Redesigning a minibinder against Gar1

The target was the H/ACA RNA-protein complex component Gar1, from Thermoprotei.

Target sequence: MKKLGEIIVKTKDNMLIVKSYVKDPRRLVGAIVYDSSLRRIGRIVDVIGRVDQPHVVVKPENKEILDFVDLGIAYYYIKQKKRSFKRTKRKEKKKRGGKPGGRGRGRRTHRGV

Starting binder: QKEFIIKQRDYYSRGKGGYRYVPFYDKNGNIVDAIRVSKNMSDDEIARKASKYYPDVTFRFDQ

The two are predicted to dock like this:
């Protein structure tokens, strides 16, 4: 786990705002967030704020978390090298729908047109 | 008596997608809240939604 920033706001829309220590937290969207007691509290869903002072929006896993979340330093965890997996996915997505042999052949040719 | 500033040109918005979070700032430049809006929501619609959460706050858009 790595330091994310400080939890500064519980929004009226039941989110958490974290003032980021990470210079460019855009790639952290989807990461799991933990509070200062290392309790899992939710996931990053958006990045807001100025370039020189980024903030992240965290969606709590449930409403009860907002009642007891510790203010202070938050931490994050990302599973791994999503970039490598994402590039493989992109390669699969060719033009024309990229159906290398799947369903387009479906043996169900009645559709005929 | 409070006044919050809505900054719609957030440098870190998520880009595409049907919604985004719009921060509210105090006079000192600190984020004090944020609300979820659709990307096509007008300034008037955003102000109306914000006023539902903060009926005693004056909202000003930062252009």
């Amino acid at each position: 786990m790595k330091k994310l920033g400080e939890i500064i706001v519980k929004t009226k829309d039941n989110m958490l705002i974290v003032k980021s220590y990470v210079k460019d937290p855009r790639r952290l969207v989807g990461a799991i967030v933990y509070d200062s007691s290392l309790r899992r509290i939710g996931r990053i869903v958006d990045v807001i704020g100025r370039v020189d002072q980024p903030h992240v929006v965290v969606k709590p896993e449930n409403k009860e978390i907002l009642d007891f979340v510790d203010l202070g330093i938050a931490y994050y965890y990302i599973k791994q090298k999503k970039r490598s997996f994402k590039r493989t996915k992109r390669k699969e997505k060719k033009k024309r729908g990229g159906k290398p042999g799947g369903r387009g052949r479906g043996r169900r040719t009645h559709r005929g047109v | 008596q409070k006044e919050f500033i809505i900054k719609q040109r957030d440098y870190y918005s998520r880009g595409k997608g049907g919604y985004r979070y719009v921060p509210f700032y105090d006079k000192n430049g600190n984020i004090v809240d944020a609300i979820r809006v659709s990307k096509n929501m007008s300034d008037d619609e955003i102000a109306r939604k914000a006023s539902k959460y903060y009926p005693d706050v004056t909202f000003r858009f930062d252009q």

Every structure and binding effect described here was predicted by computation, and none was measured.

The first variant combined Y21R, D33Y and A34V. Binder Y21 lay against target M15, D46 and V57, binder D33 met target T11 and K12, and binder A34 made only glancing contact. The variant ranked lower and was dropped. Arginine gained a salt bridge to target D13 and valine added packing, but hydrogen bonds to target D46 and K12 disappeared, a loss that may have outweighed the gains.

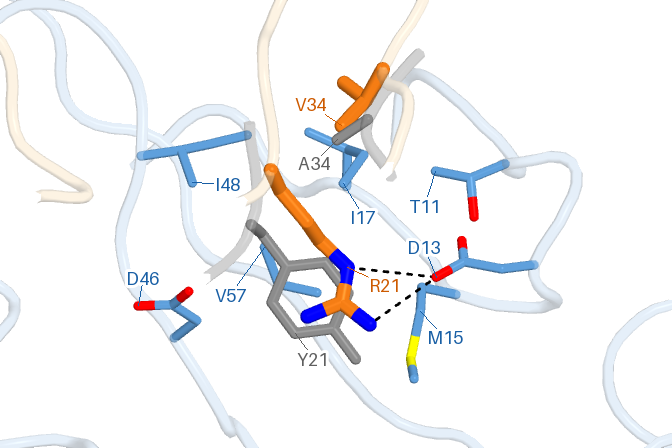
Y21R and A34V near target D13, M15, I17 and D46, with old side chains gray, new ones orange and target residues blue. These views use one predicted model apiece and draw its polar contacts as dashes; some don't hold up in repeat predictions, and the text doesn't count them.

Y11Q replaced a loop tyrosine that rested on target R50 and V51. The predicted effect was positive, and this design became the parent for further swaps. Glutamine settled against target G49, while binder K7 no longer sat near target R50. The smaller side chain may have let the loop fit better and eased repulsion between those positive charges.

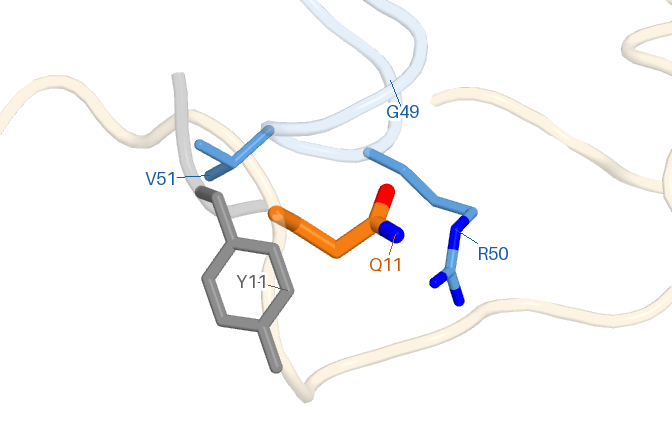
Y11Q beside target G49, R50 and V51.

Next came K7Y and Y12W. Binder K7, on the first strand, had no lasting contact, whereas loop residue Y12 nestled among target R26, V47, I48, R50, V51 and P54. The pair was predicted to bind more tightly, and both swaps were kept. The new tyrosine leaned on target R50, and tryptophan reached target D24 and P25 while adding a hydrogen bond to the R50 backbone. Broader aromatic packing probably helped, though neither swap was tested alone.

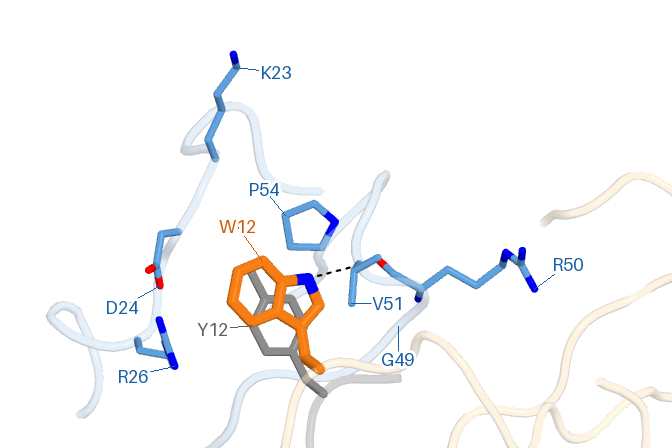
Y12W among target D24, R26, R50, V51 and P54.

Y7D and P23S changed two strand residues, the tyrosine on target R50 and a proline on target I48. This variant ranked far lower, and the parent stayed. Both contacts faded, and backbone hydrogen bonds to target D46, G49 and V51 were lost. Small polar replacements apparently failed to hold the surrounding backbone in place.

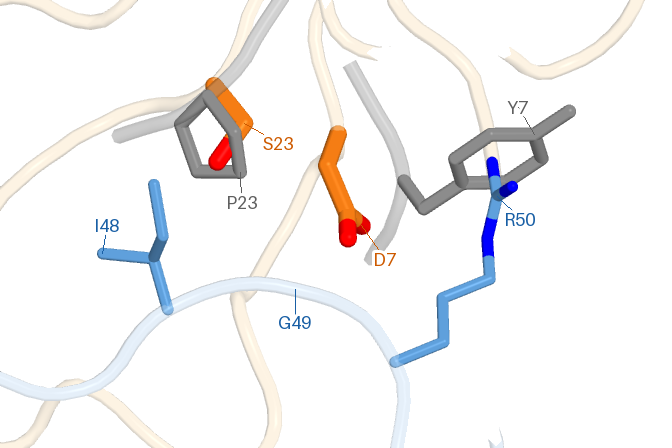
P23S and Y7D near target I48, G49 and R50.

R14Y, G29D and Y53E were tried together. Binder loop residues R14 and G29 had no stable partners, while Y53 in the helix touched target K12 and D13. The combination was computed to be favorable and became the parent. Binder Y14 covered target R26 and V29, binder D29 formed a salt bridge with target R50, and binder E53 made a backbone hydrogen bond to target K12. Extra packing and a more negative charge plausibly suited these basic surroundings.

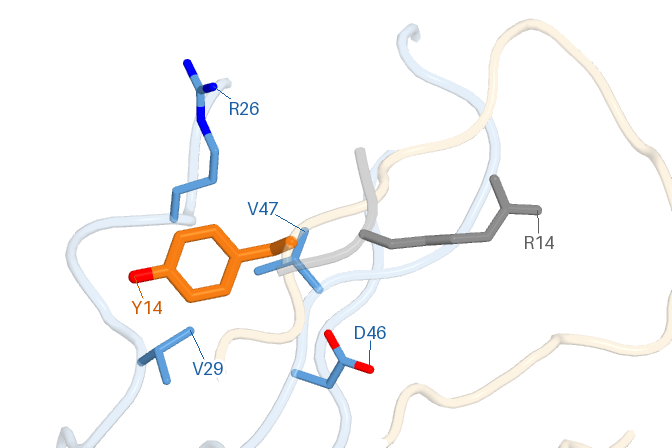
R14Y with target R26, V29, D46 and V47.

Y54E put an acid in place of a loop tyrosine lying against target K12. The predicted effect was neutral, and the swap was not adopted. Glutamate still touched that lysine, suggesting that the contact did not require a ring.

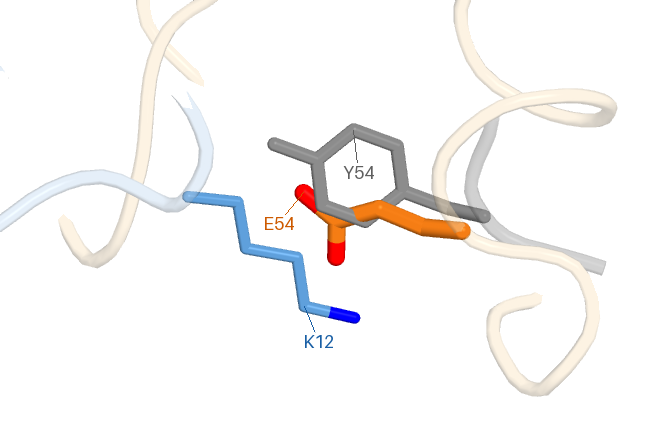
Y54E next to target K12.

Another variant carried W12V, Y14Q and D33F. The tryptophan spanned target D24, R26 and the stretch around G49, the tyrosine covered target R26 and V29, and the aspartate hydrogen-bonded to the target K12 backbone. Predicted binding was much weaker, so the parent stood. Valine fell short of target D24, R26 and P54, glutamine lost target V29, and phenylalanine only grazed target V9. Reduced packing and the missing hydrogen bond could both have contributed.

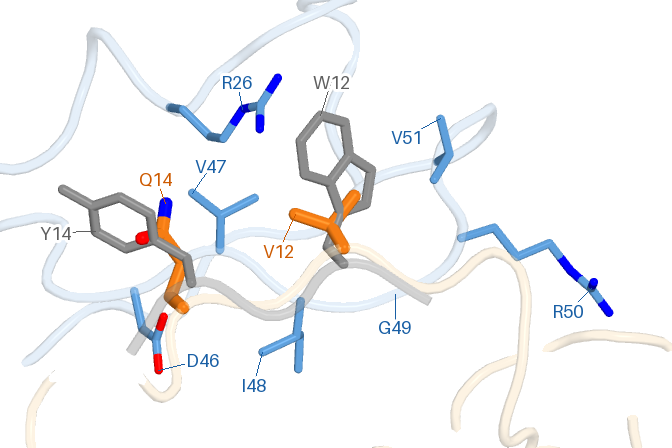
W12V and Y14Q near target R26, V47, I48 and V51, with the old binder overlaid on the new pose.

D10M, W12D and D33F altered the same tryptophan and aspartate, plus a loop residue whose backbone paired with target V51. The set was computed to be strongly unfavorable and was discarded. The binder shifted, methionine met target V47, and binder D12 ended up near target D46. Trading a large ring for an acid beside another acid probably cost both packing and charge compatibility.

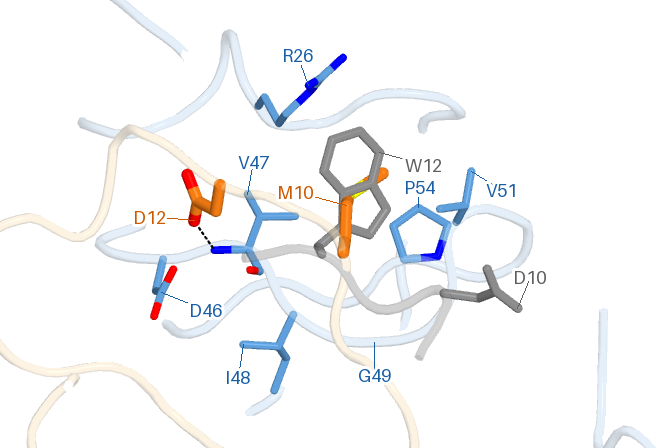
W12D and D10M near target D46, V47 and V51, with the old binder superimposed on the new pose.

Y14Q was then joined by R20L and Y21L on the second strand. Binder Y14 had covered target R26 and V29, binder R20 brushed target D46, and binder Y21 lay across target M15, D46 and V57. The variant ranked far below the parent. Binder L21 lost target M15 and the hydrogen bond to D46, binder Q14 bonded to target D46 and V47, and binder W12 left target D24 and R26. Thinner aromatic coverage at both sites was a likely cause.

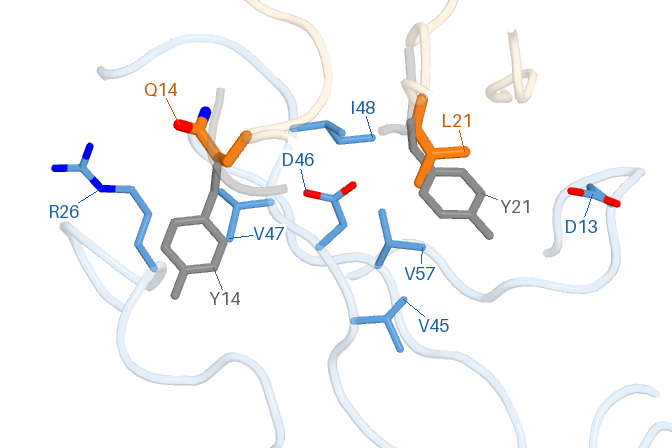
Y21L and Y14Q with target R26, D46, V47 and V57.

D10L, R20E and D33N replaced residues that respectively paired with target V51, skimmed D46, and met T11 and K12. The predicted effect was strongly negative, and none was kept. The binder moved, asparagine turned to target V9, and binder W12 lost its backbone bond to target G49. A new acid near target D46 or the lost bond to K12 might have prompted the shift.

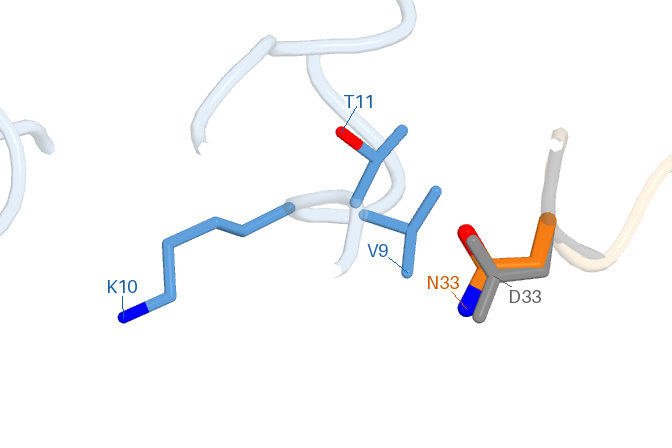
D33N near target V9, K10 and T11, with the old binder laid over the new pose.

G15R, P23L and I31N involved a loop glycine with no steady partner, the proline on target I48, and a loop isoleucine on target I17 and H55. This design was predicted to bind far more weakly and was set aside. Arginine and leucine added contacts, but asparagine lost target I17 and binder Y21 separated from target D46. The larger side chains may have displaced existing interactions, while asparagine was probably a poor match for a hydrophobic patch.

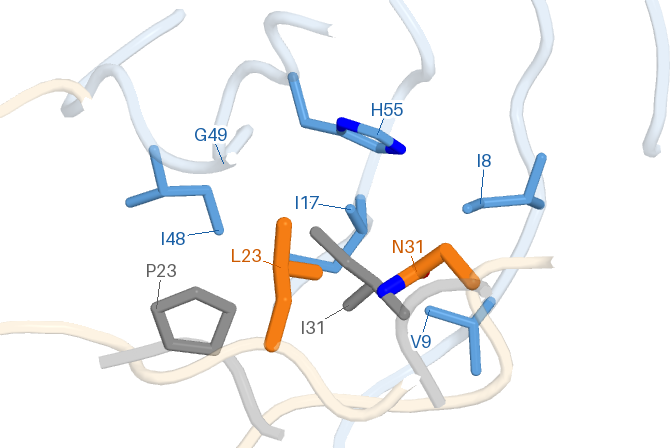
I31N and P23L among target I8, I17, I48 and H55.

D29G reversed an earlier swap, removing the aspartate paired with target R50. The ranking scarcely moved, and the parent was retained. The salt bridge vanished while binder Y7 and Q11 gathered against that arginine, so the charge pair seemed replaceable.

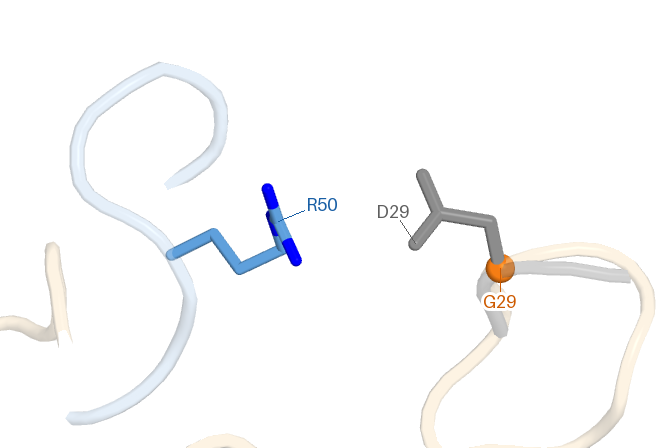
D29G beside target R50.

Q11Y and W12Y restored the starting tyrosines where glutamine touched target G49 and tryptophan reached as far as target D24. The reversion was computed to be unfavorable and was not kept. Binder Y12 held much of the packing but lost target D24 and the hydrogen bonds to the R50 and V51 backbones. That fitted an advantage for tryptophan's larger ring, although undoing Y11Q could also explain the result.

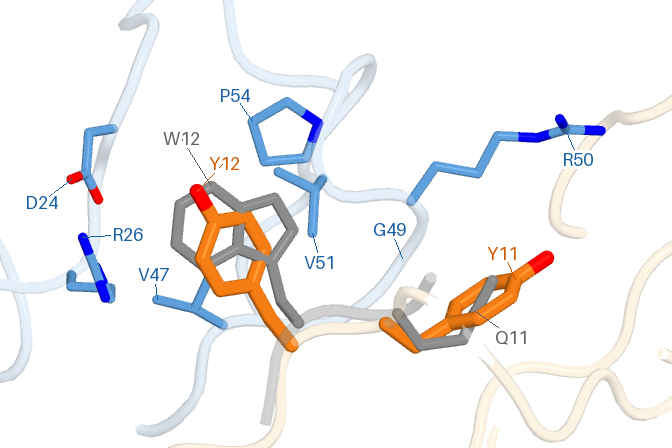
W12Y and Q11Y near target D24, R26, G49, R50 and V51.

Q11D placed a shorter, charged side chain at the contact with target G49. It ranked lower, and glutamine stayed. The contact survived, but binder D10 lost its backbone pairing with target V51 and binder R9 approached target R50. An altered loop shape and repulsion between the arginines were plausible causes.

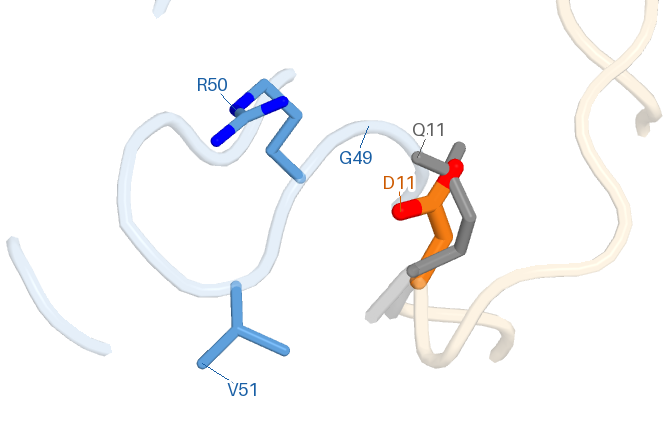
Q11D with target G49, R50 and V51.

Y14N and D33S shrank the tyrosine on target R26 and V29 and the aspartate on target T11 and K12. Predicted binding was essentially unchanged, and so the parent remained. Asparagine touched target R26 and V47, while serine made only faint contacts. Neither the ring at binder position 14 nor the hydrogen bond from position 33 therefore appeared essential.

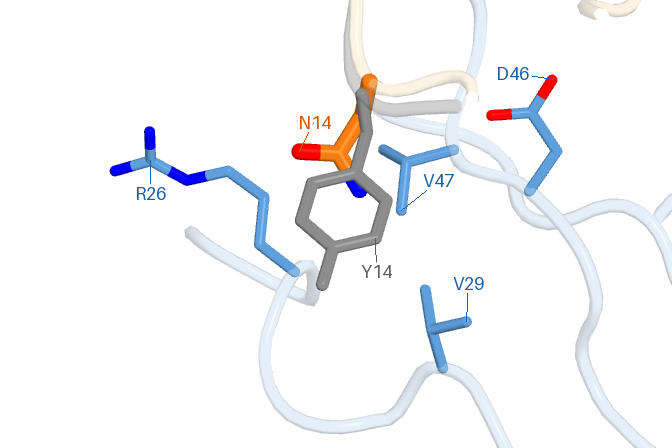
Y14N near target R26, V29 and V47.

Q11Y and D33Y introduced tyrosines at the contacts with target G49 and with target T11 and K12. The predicted effect was large and negative, and both were dropped. Neither ring found firm packing, and binder I31 lost target I17. Since serine had been tolerated at position 33, bulk there was a likelier problem than the lost hydrogen bond, on top of reversing Y11Q.

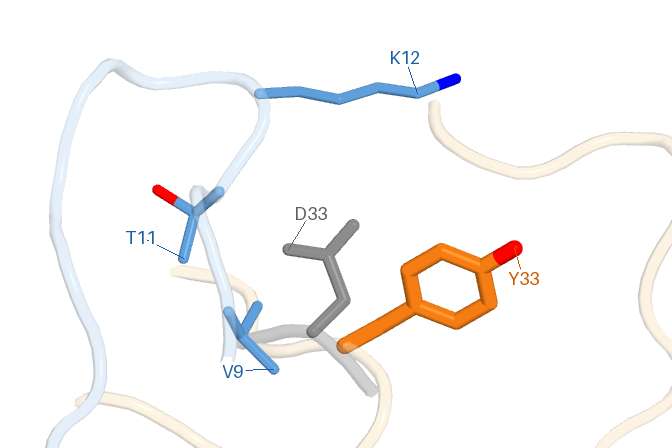
D33Y beside target V9, T11 and K12.

D10L, on its own, changed the loop residue paired with the target V51 backbone. It ranked about level with the parent and was not taken forward. Leucine preserved the hydrogen bond, presumably because that bond used only main-chain atoms. This pointed to R20E or D33N in the earlier triple swap.

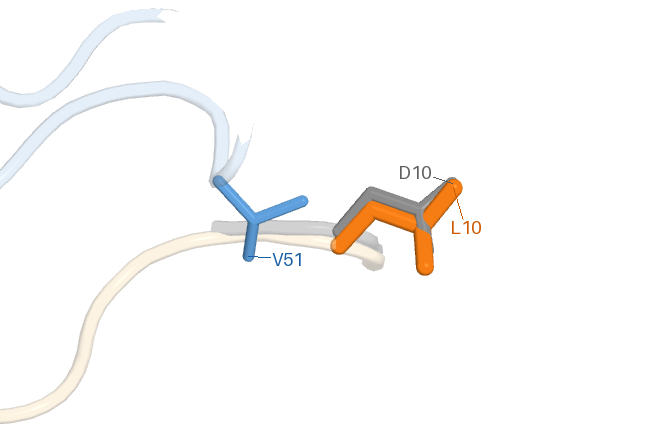
D10L next to target V51.

V32Y enlarged a third-strand residue that only brushed target V9. The swap was computed to be highly unfavorable, and valine stayed. Tyrosine made no firmer contact, while binder Q11 left target G49 and binder W12 lost its bond to the target R50 backbone. The local contacts did not explain so large an effect, though the ring may have disturbed the binder's own fold.

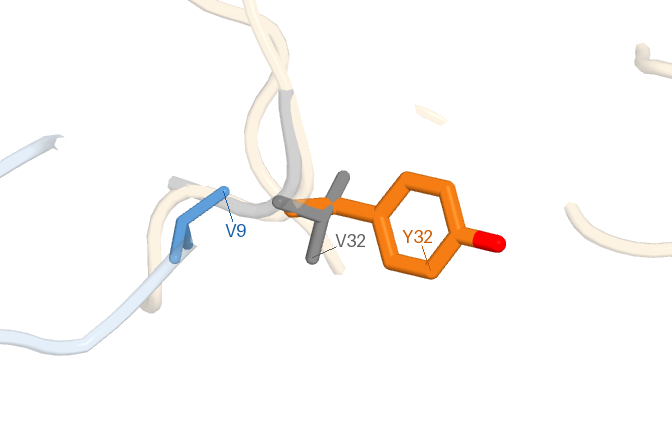
V32Y near target V9.

D10L was also paired with A34L. The aspartate's backbone bonded to target V51, and the third-strand alanine sat at the edge of contact with target T11, I17 and I48. The computed effect was negligible, leaving the parent in place. The backbone bond persisted and binder L34 pressed against target T11, I17 and V57, but the added packing brought no evident benefit.

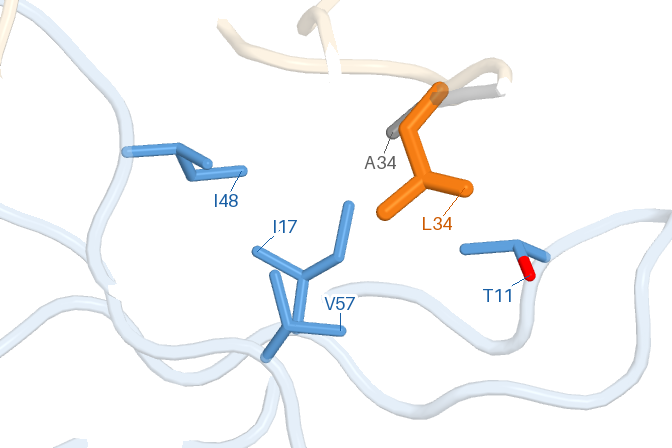
A34L among target T11, I17, I48 and V57.

The best design carried K7Y, Y11Q, Y12W, R14Y, G29D and Y53E. It ranked far higher than the starting binder, and its interface was predicted with confidence.

Final binder: QKEFIIYQRDQWSYGKGGYRYVPFYDKNDNIVDAIRVSKNMSDDEIARKASKEYPDVTFRFDQ

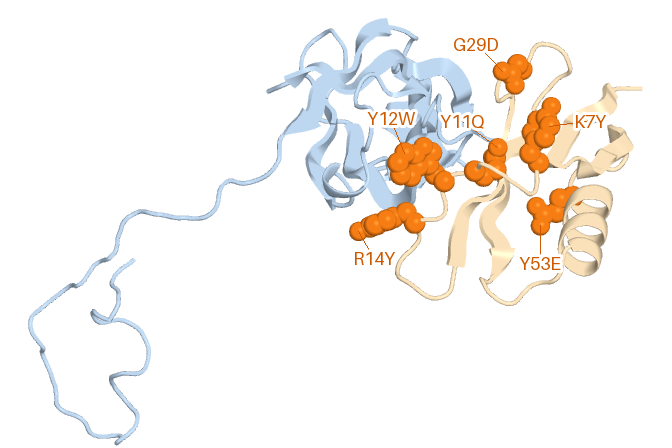
The whole final complex, with the target pale blue, the binder pale orange and side chains changed from the start as orange spheres.

The predictions favored a binder loop laid along target V47 to V51 and held by backbone hydrogen bonds from binder positions 10 and 12. Tryptophan at 12 gave the broadest packing, and glutamine at 11 outranked both tyrosine and aspartate. On the target's strands, the preferred designs kept aromatic or hydrophobic partners: binder Y21 on target M15, D46 and V57, binder P23 on target I48, and binder I31 on target I17 and H55. The evidence for these residues and for W12 came from combined swaps.

The predictions were more permissive elsewhere on the binder, accepting leucine at 10 and 34, asparagine at 14 together with serine at 33, glycine at 29 and glutamate at 54. They disfavored tyrosine at 32, and variants with a small residue at 12, an aromatic ring at 33, or small polar replacements at 23 or 31. They also leaned toward keeping positive charge away from target R50 and negative charge away from target D46.